Interviewer: What surface does the binder cover on this target, a bacterial N-acetyltransferase domain-containing protein?

Designer: It covers a patch where helices meet strands, with aromatic and aliphatic side chains bordered by charged loops. The binder is a nanobody, and its CDR3 makes most of the contacts. Every structure and every effect on binding here is computed rather than measured.

Interviewer: The target sequence is: MEAVLDIWLRATLKAHDFIDASFWQSQVDNMRHLYLPASQSYVIEQDAQVQGFYSLHEDRLAALFVAPECQGQGLGKRLLAHARTLRSVLNLGVYKNNTASCAFYRAQGFVVIREQTDEQTGQREYLMRSVAP

The starting nanobody is: QVQLVESGGGLVQPGGSLRLSCAASGFTFSKHSMTWVRQAPGKGPEWIATIFRDGRTNYDDSTKGRFTISRDNAKNTLYLQMTSLKPEDTALYYCAKIDFRFFTRSPSFKMYRGPGTQVTVSS

Backbone model:
């Protein structure tokens, strides 16, 4: 739990520097006590150290994060490949300004099916869906 | 349209057992994770357990080993079997369907829950 929560916070702060850090810090208790416990989560480890995770809620990829120091090593692709073995179609949301994640998901065969404004943060976001093989 | 109705609460002595039920309608029950939440007077809501659509379960540490979440998809019913009940388990127990938005953006949820069923553990 705590390793996953640490990765989530550190990675989301890095990826979402266009949103105040205080917003993400304010969500830590909900992540610890509700979102992560009520989701199906899977980790990738090396040397008994959690380096990344993803979480599923229904047909949604609710989270996919790699520890910042471990990024750029294909871990996100490996996590996503595993998630796709569990769901034939996945949906996810990503901020438009998170251009690295948008590019990653497009390269993995996701397409934008809707663009909208996240009312909580005022940020523009994409809803993306995996294309079935 | 989502409707959840809890039942099976009551007064029980410490060490006792109760089985809570939750009748669900207005959605495809078998395709959704289901959750029990409780709230004691003057306290915030407390997550207890979730059962996923594949049957896998997660429990809060304080109730692990004493409470068992289960589901009957043919009857659209969620259950919570409680054993070794303690006075601190006294609370209003809610059955919930939680619709998570994505954690990769502003995390938020919409919770559908029933009116709850009261569990009181007292000698």
């Amino acid at each position: 739990m705590e390793a996953v929560l640490d990765i989530w916070l550190r990675a989301t702060l890095k990826a979402h520097d266009f949103i105040d850090a205080s917003f993400w810090q304010s969500q830590v208790d909900n992540m610890r006590h509700l979102y992560l416990p009520a989701s199906q989560s899977y980790v990738i480890e090396q040397d008994a150290q959690v380096q990344g995770f993803y979480s599923l809620h229904e047909d949604r990829l609710a989270a996919l994060f790699v520890a910042p120091e471990c990024q750029g090593q294909g871990l996100g692709k490996r996590l996503l490949a595993h998630a796709r073995t569990l769901r034939s179609v996945l949906n996810l949301g990503v901020y438009k300004n998170n251009t690295a994640s948008c590019a990653f998901y497009r390269a993995q065969g996701f397409v934008v099916i809707r663009e909208q404004t996240d009312e909580q943060t005022g940020q523009r976001e994409y809803l993306m869906r995996s294309v079935a093989p | 349209q989502v409707q959840l109705v809890e039942s099976g609460g009551g007064l029980v002595q410490p060490g006792g057992s109760l089985r809570l039920s939750c009748a669900a309608s207005g959605f495809t029950f078998s395709k959704h994770s289901m959750t029990w939440v409780r709230q004691a007077p003057g306290k915030g809501p407390e997550w207890i357990a979730t059962i996923f659509r594949d049957g896998r379960t997660n429990y809060d540490d304080s109730t692990k080993g004493r409470f068992t979440i289960s589901r009957d998809n043919a009857k659209n019913t969620l259950y919570l079997q409680m054993t070794s009940l303690k006075p601190e388990d006294t609370a209003l127990y809610y059955c919930a369907k939680i619709d998570f938005r994505f954690f990769t953006r502003s995390p938020s949820f919409k919770m559908y829950r029933g009116p709850g069923t009261q569990v009181t553990v007292s000698s």

Numbering runs sequentially along each chain, with no antibody scheme. In the binder's CDR2, R53 forms a salt bridge with target D59 and lies against the like-charged R87. With R53K, is the predicted hold any different?

Designer: Yes, it weakens, and the mutant has no reliable pose. Lysine keeps the charge, so arginine's reach or its flat guanidinium group may be what matters.

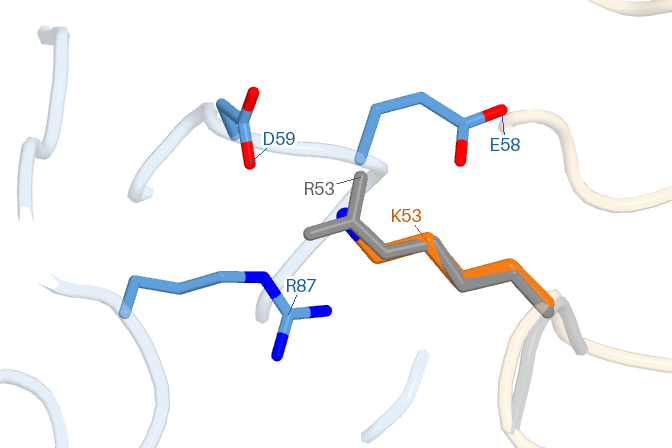
R53K laid onto the parent's pose near target E58, D59 and R87, with the old side chain gray, the new one orange and target residues blue. Only one of the repeated predictions is pictured each time, with dashes for its possible hydrogen bonds; the discussion ignores those that don't recur across predictions.

Interviewer: P107 in CDR3 rests against the target's helical residues F23, Q27 and Y35. What's the verdict on P107A: tighter, looser or the same?

Designer: Much looser, by prediction, with no dependable placement on the target. Proline probably supplies both nonpolar contact and a fixed bend in the loop.

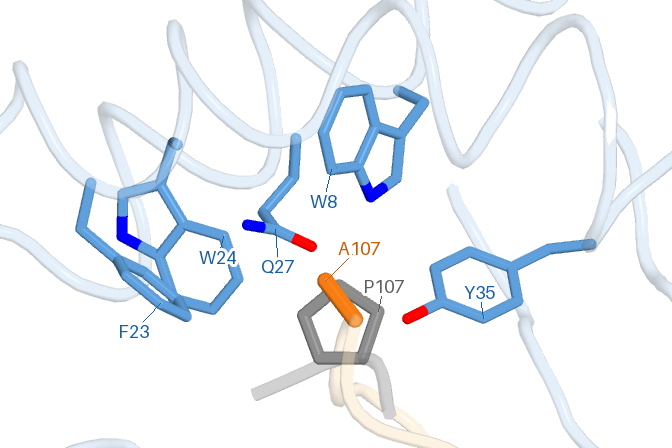
P107A with target F23, Q27 and Y35.

Interviewer: R105 in CDR3 makes salt bridges with target D118 and E125 and touches G93 and Y95. Does R105Y improve complementarity?

Designer: No, predicted binding is about unchanged, so the parent stays. Tyrosine touches target V94 instead, and binder F100 and F103 give up some contacts. The salt bridges seem dispensable.

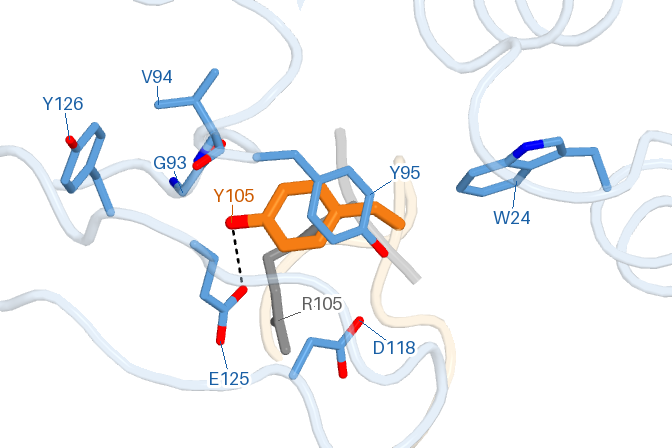
R105Y with target V94, Y95, D118 and E125.

Interviewer: F52 in CDR2 lies across target A38, S39 and Q40. Assume F52L is introduced. Is binding predicted to drop?

Designer: Yes, sharply, and no trustworthy pose emerges. Leucine is hydrophobic too, so this stretch may need the broad, flat face of a ring.

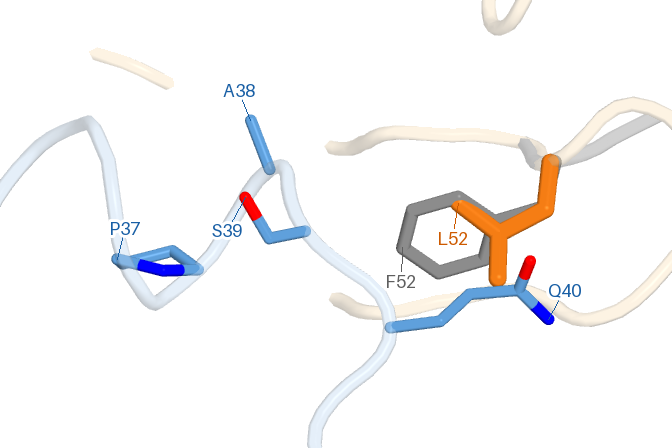
F52L laid onto the parent's pose near target A38, S39 and Q40.

Interviewer: S106 in CDR3 touches target F23 and hydrogen-bonds to D118, Q120 and, through its backbone, Y95. Does the S106R mutant hold on any differently?

Designer: Not really; the predicted hold is similar, and the mutation isn't kept. Arginine loses the bond to target D118, keeps the other partners and reaches T121. There appears to be room for a long side chain, but no net reward.

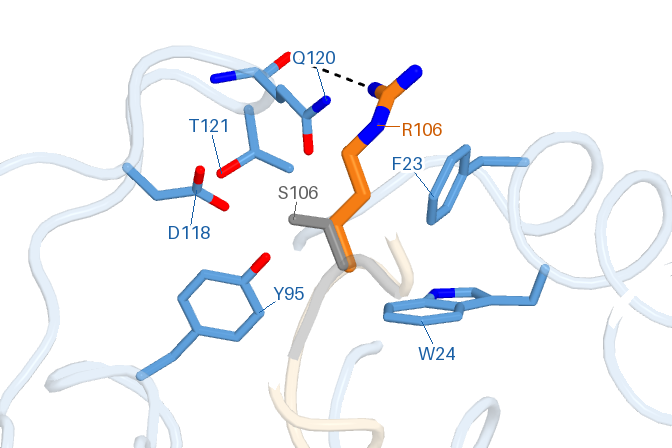
S106R with target F23, D118, Q120 and T121.

Interviewer: Back to binder F52, over target A38 to Q40. Is F52N tighter, looser or the same?

Designer: Far looser in the prediction, and its placement is uncertain. A small polar residue fares badly just as leucine does, which strengthens the case for an aromatic ring.

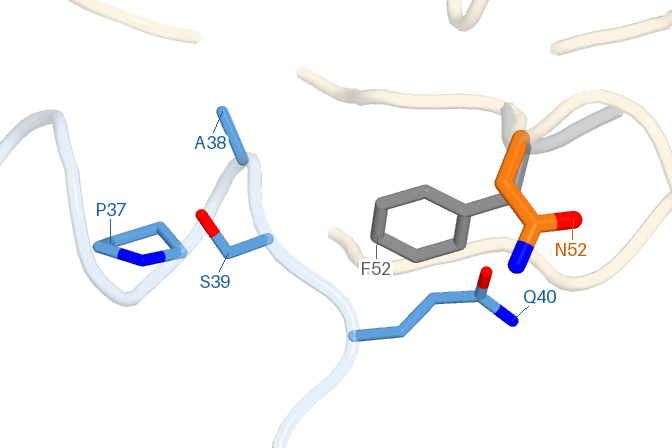
F52N laid onto the parent's pose near target A38, S39 and Q40.

Interviewer: F100 in CDR3 sits among target L34, Y35, A38 and H57, and its backbone hydrogen-bonds to H57 and R60. Does F100L improve the fit?

Designer: Yes, predicted binding improves, and this mutant becomes the parent. Leucine keeps all those contacts except L34. Binder S33 gains a hydrogen bond to target E58, and binder R53 now touches E58, while binder T104 and P107 lose target F65 and F23 respectively. A smaller hydrophobe may let the nanobody settle differently.

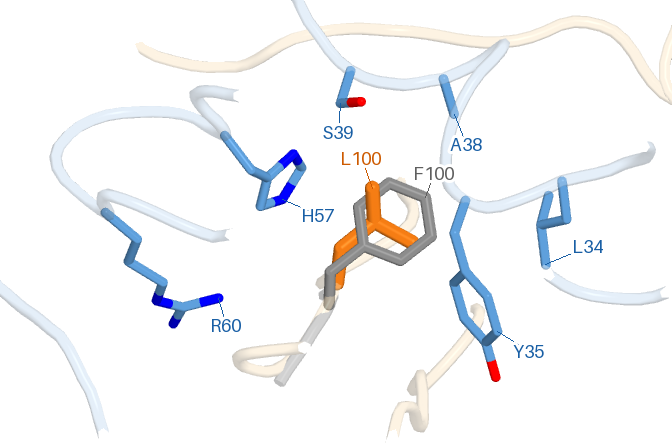
F100L with target L34, Y35, A38 and H57.

Interviewer: Binder L100 now nestles against target Y35, A38 and H57. With L100I, is binding expected to fall?

Designer: No, it's expected to stay level, so leucine remains. Isoleucine has the same partners, while binder F103 gains a backbone hydrogen bond to target W8 and binder P107 regains target F23. Either branched shape seems to fit.

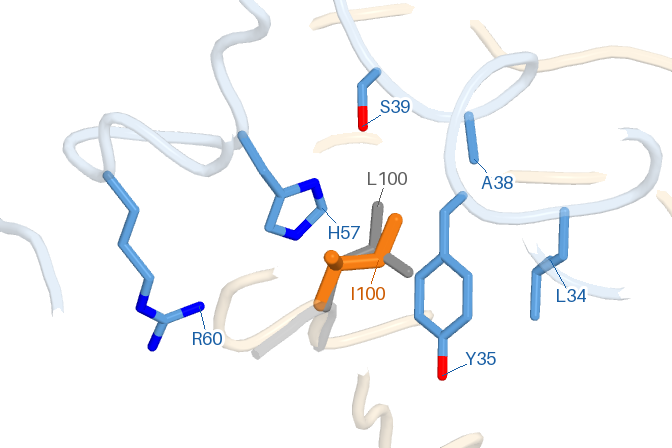
L100I with target Y35, A38, H57 and R60.

Interviewer: If we swap in L100N, beside the same target Y35, A38 and H57, does the hold change?

Designer: Yes, the binder is predicted to lose much of its hold, with no convincing pose. Asparagine is close to leucine in size, so the likely cost is burying a polar amide against largely nonpolar surfaces.

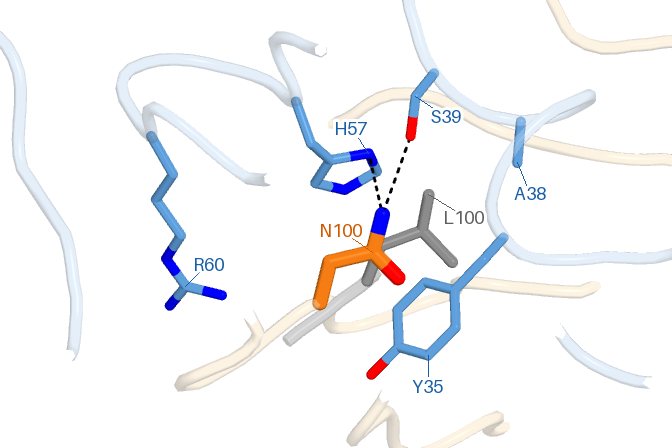
L100N with target Y35, A38 and H57.

Interviewer: In this parent, binder R53 pairs with target D59 and touches E58 and R87. What's the verdict on R53K here?

Designer: Looser again, as computed. Lysine loses the salt bridge and the packing but stays near the positive target R87. It seems to keep the repulsion without arginine's compensation.

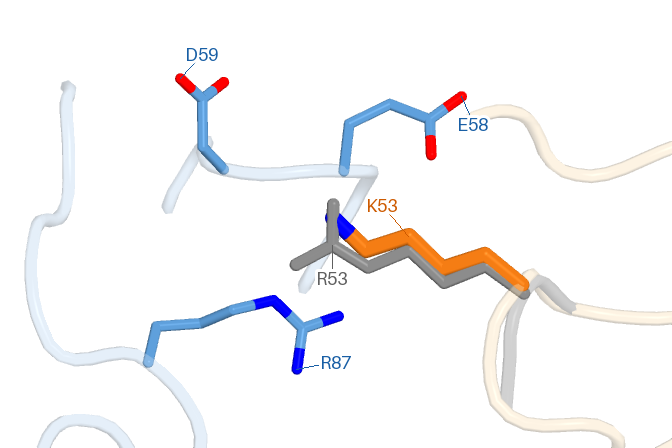
R53K with target E58, D59 and R87.

Interviewer: S33 in CDR1 hydrogen-bonds to target E58 through both backbone and side chain. Does S33F improve complementarity?

Designer: No, modelled binding worsens greatly, and the pose is unresolved. Phenylalanine removes the hydroxyl and probably crowds a spot suited to a small residue.

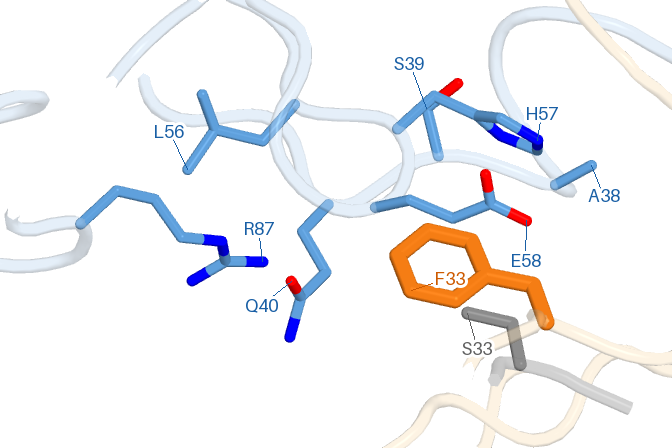
S33F with target Q40, H57 and E58.

Interviewer: S108 in CDR3 hydrogen-bonds through its backbone to target Y35. Suppose S108M is introduced. Does predicted binding drop?

Designer: Yes, it drops. Methionine touches target Q120, and the Y35 bond is gone. Binder R101 gains a salt bridge to target D118, and binder R105 meets target G93, but these apparently don't compensate. The larger side chain may shift the loop.

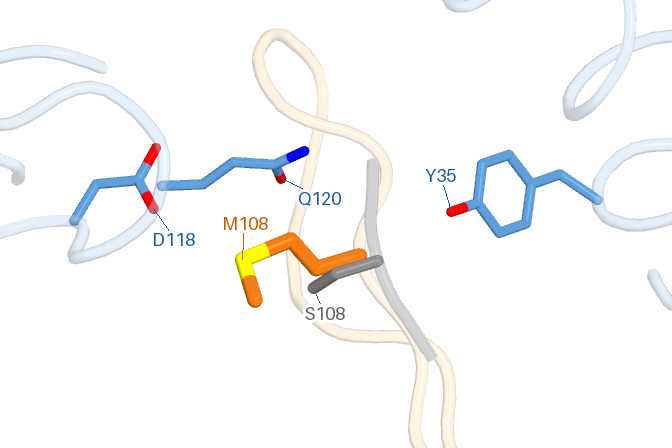
S108M with target Y35, D118 and Q120.

Interviewer: Binder P107 currently leans on target Q27 and Y35. Does P107S alter the grip?

Designer: Yes, the predicted grip is far weaker, with no credible bound arrangement. Serine, like alanine, lacks the ring that restrains the backbone, which again suggests that loop shape matters.

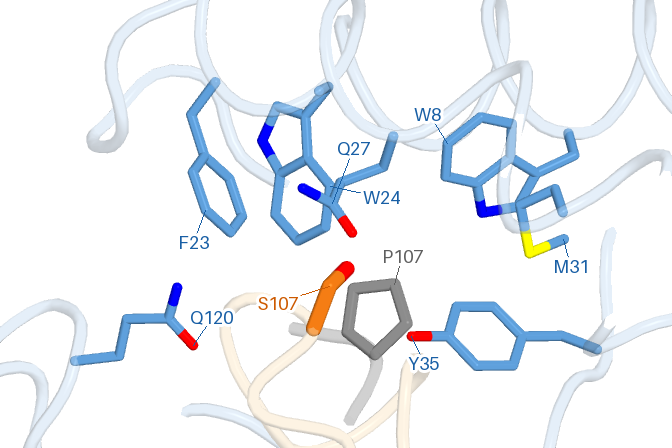
P107S with target F23, Q27, M31 and Y35.

Interviewer: Binder R105 lies against target Y95 and still pairs with D118 and E125. Is R105H tighter, looser or the same?

Designer: About the same by prediction, so arginine stays. Histidine hydrogen-bonds to target E125 and the G93 backbone and touches V94 and Y95, while binder P107 regains target F23. As with tyrosine, other contacts may stand in for the salt bridges.

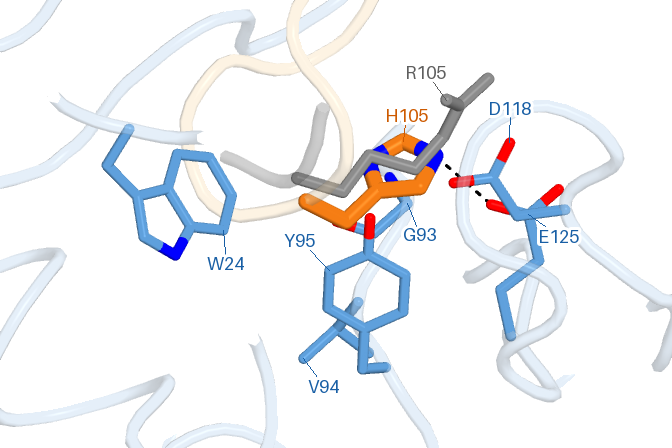
R105H with target G93, V94, Y95 and E125.

Interviewer: R56 in CDR2 hydrogen-bonds to target Y42. Does R56N make a better match?

Designer: Yes, computed binding improves, and this is the new parent. Asparagine only grazes target Q40, while binder F103 gains a backbone hydrogen bond to target W8. That bond also appears with L100I, without benefit, so the contacts don't readily explain the gain.

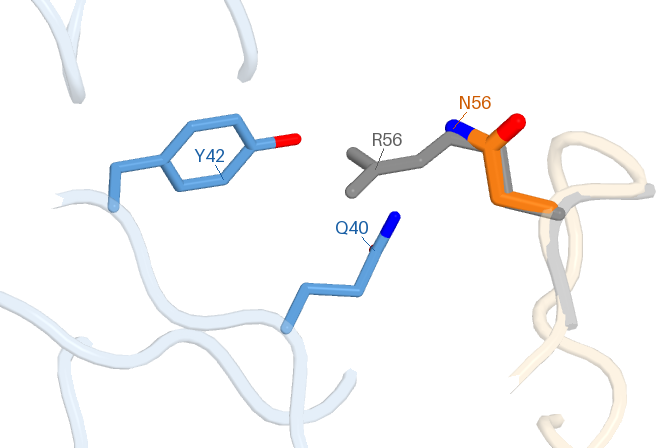
R56N with target Q40 and Y42.

Interviewer: R101 in CDR3 has no lasting contact with the target. Assume R101N is introduced. Is binding predicted to decline?

Designer: No, it's predicted to rise, and the mutation is kept. Asparagine just brushes target R60. Binder T104 regains target F65 but loses its backbone bond with A62, and binder F103 leaves target S55. Removing a positive charge near R60 may help, though these mixed changes don't establish a cause.

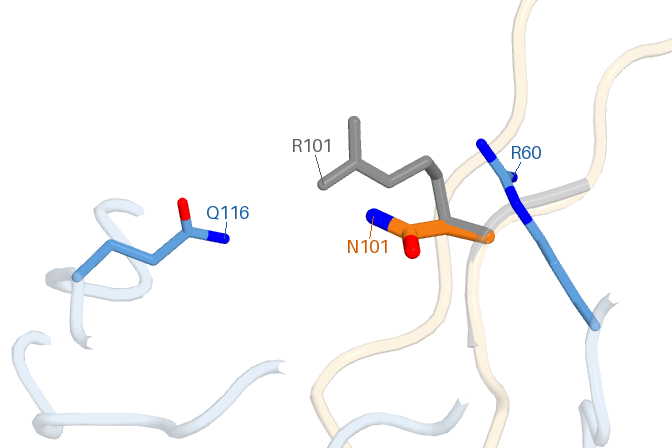
R101N with target R60 and Q116.

Interviewer: Which design comes out best overall?

Designer: F100L+R56N+R101N, which is predicted to bind far better than the start and has a confidently modelled interface. Its sequence is: QVQLVESGGGLVQPGGSLRLSCAASGFTFSKHSMTWVRQAPGKGPEWIATIFRDGNTNYDDSTKGRFTISRDNAKNTLYLQMTSLKPEDTALYYCAKIDLNFFTRSPSFKMYRGPGTQVTVSS

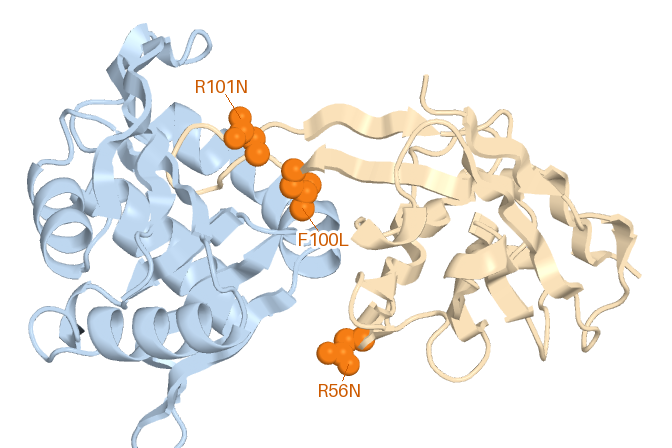
The whole final complex, with the target pale blue, the binder pale orange and the F100L+R56N+R101N side chains as orange spheres.

Interviewer: So what does this target want from a binder?

Designer: The predictions favor an aromatic ring at binder position 52 over target A38 to Q40, arginine at 53 facing target D59, and a small hydrogen-bonding residue at 33 beside target E58. In CDR3 they favor leucine or isoleucine at 100, proline at 107 and serine over methionine at 108. Binder F102 and F103 make broad contact with the target's strands, though no mutant tests them.

Binder positions 105 and 106 tolerate the replacements tried, and at 56 and 101, where contact is light, asparagine is favored over arginine. The changes to avoid, by these predictions, are losing the ring at 52 or 107, lysine at 53, a polar residue at 100, and bulk at 33 or 108.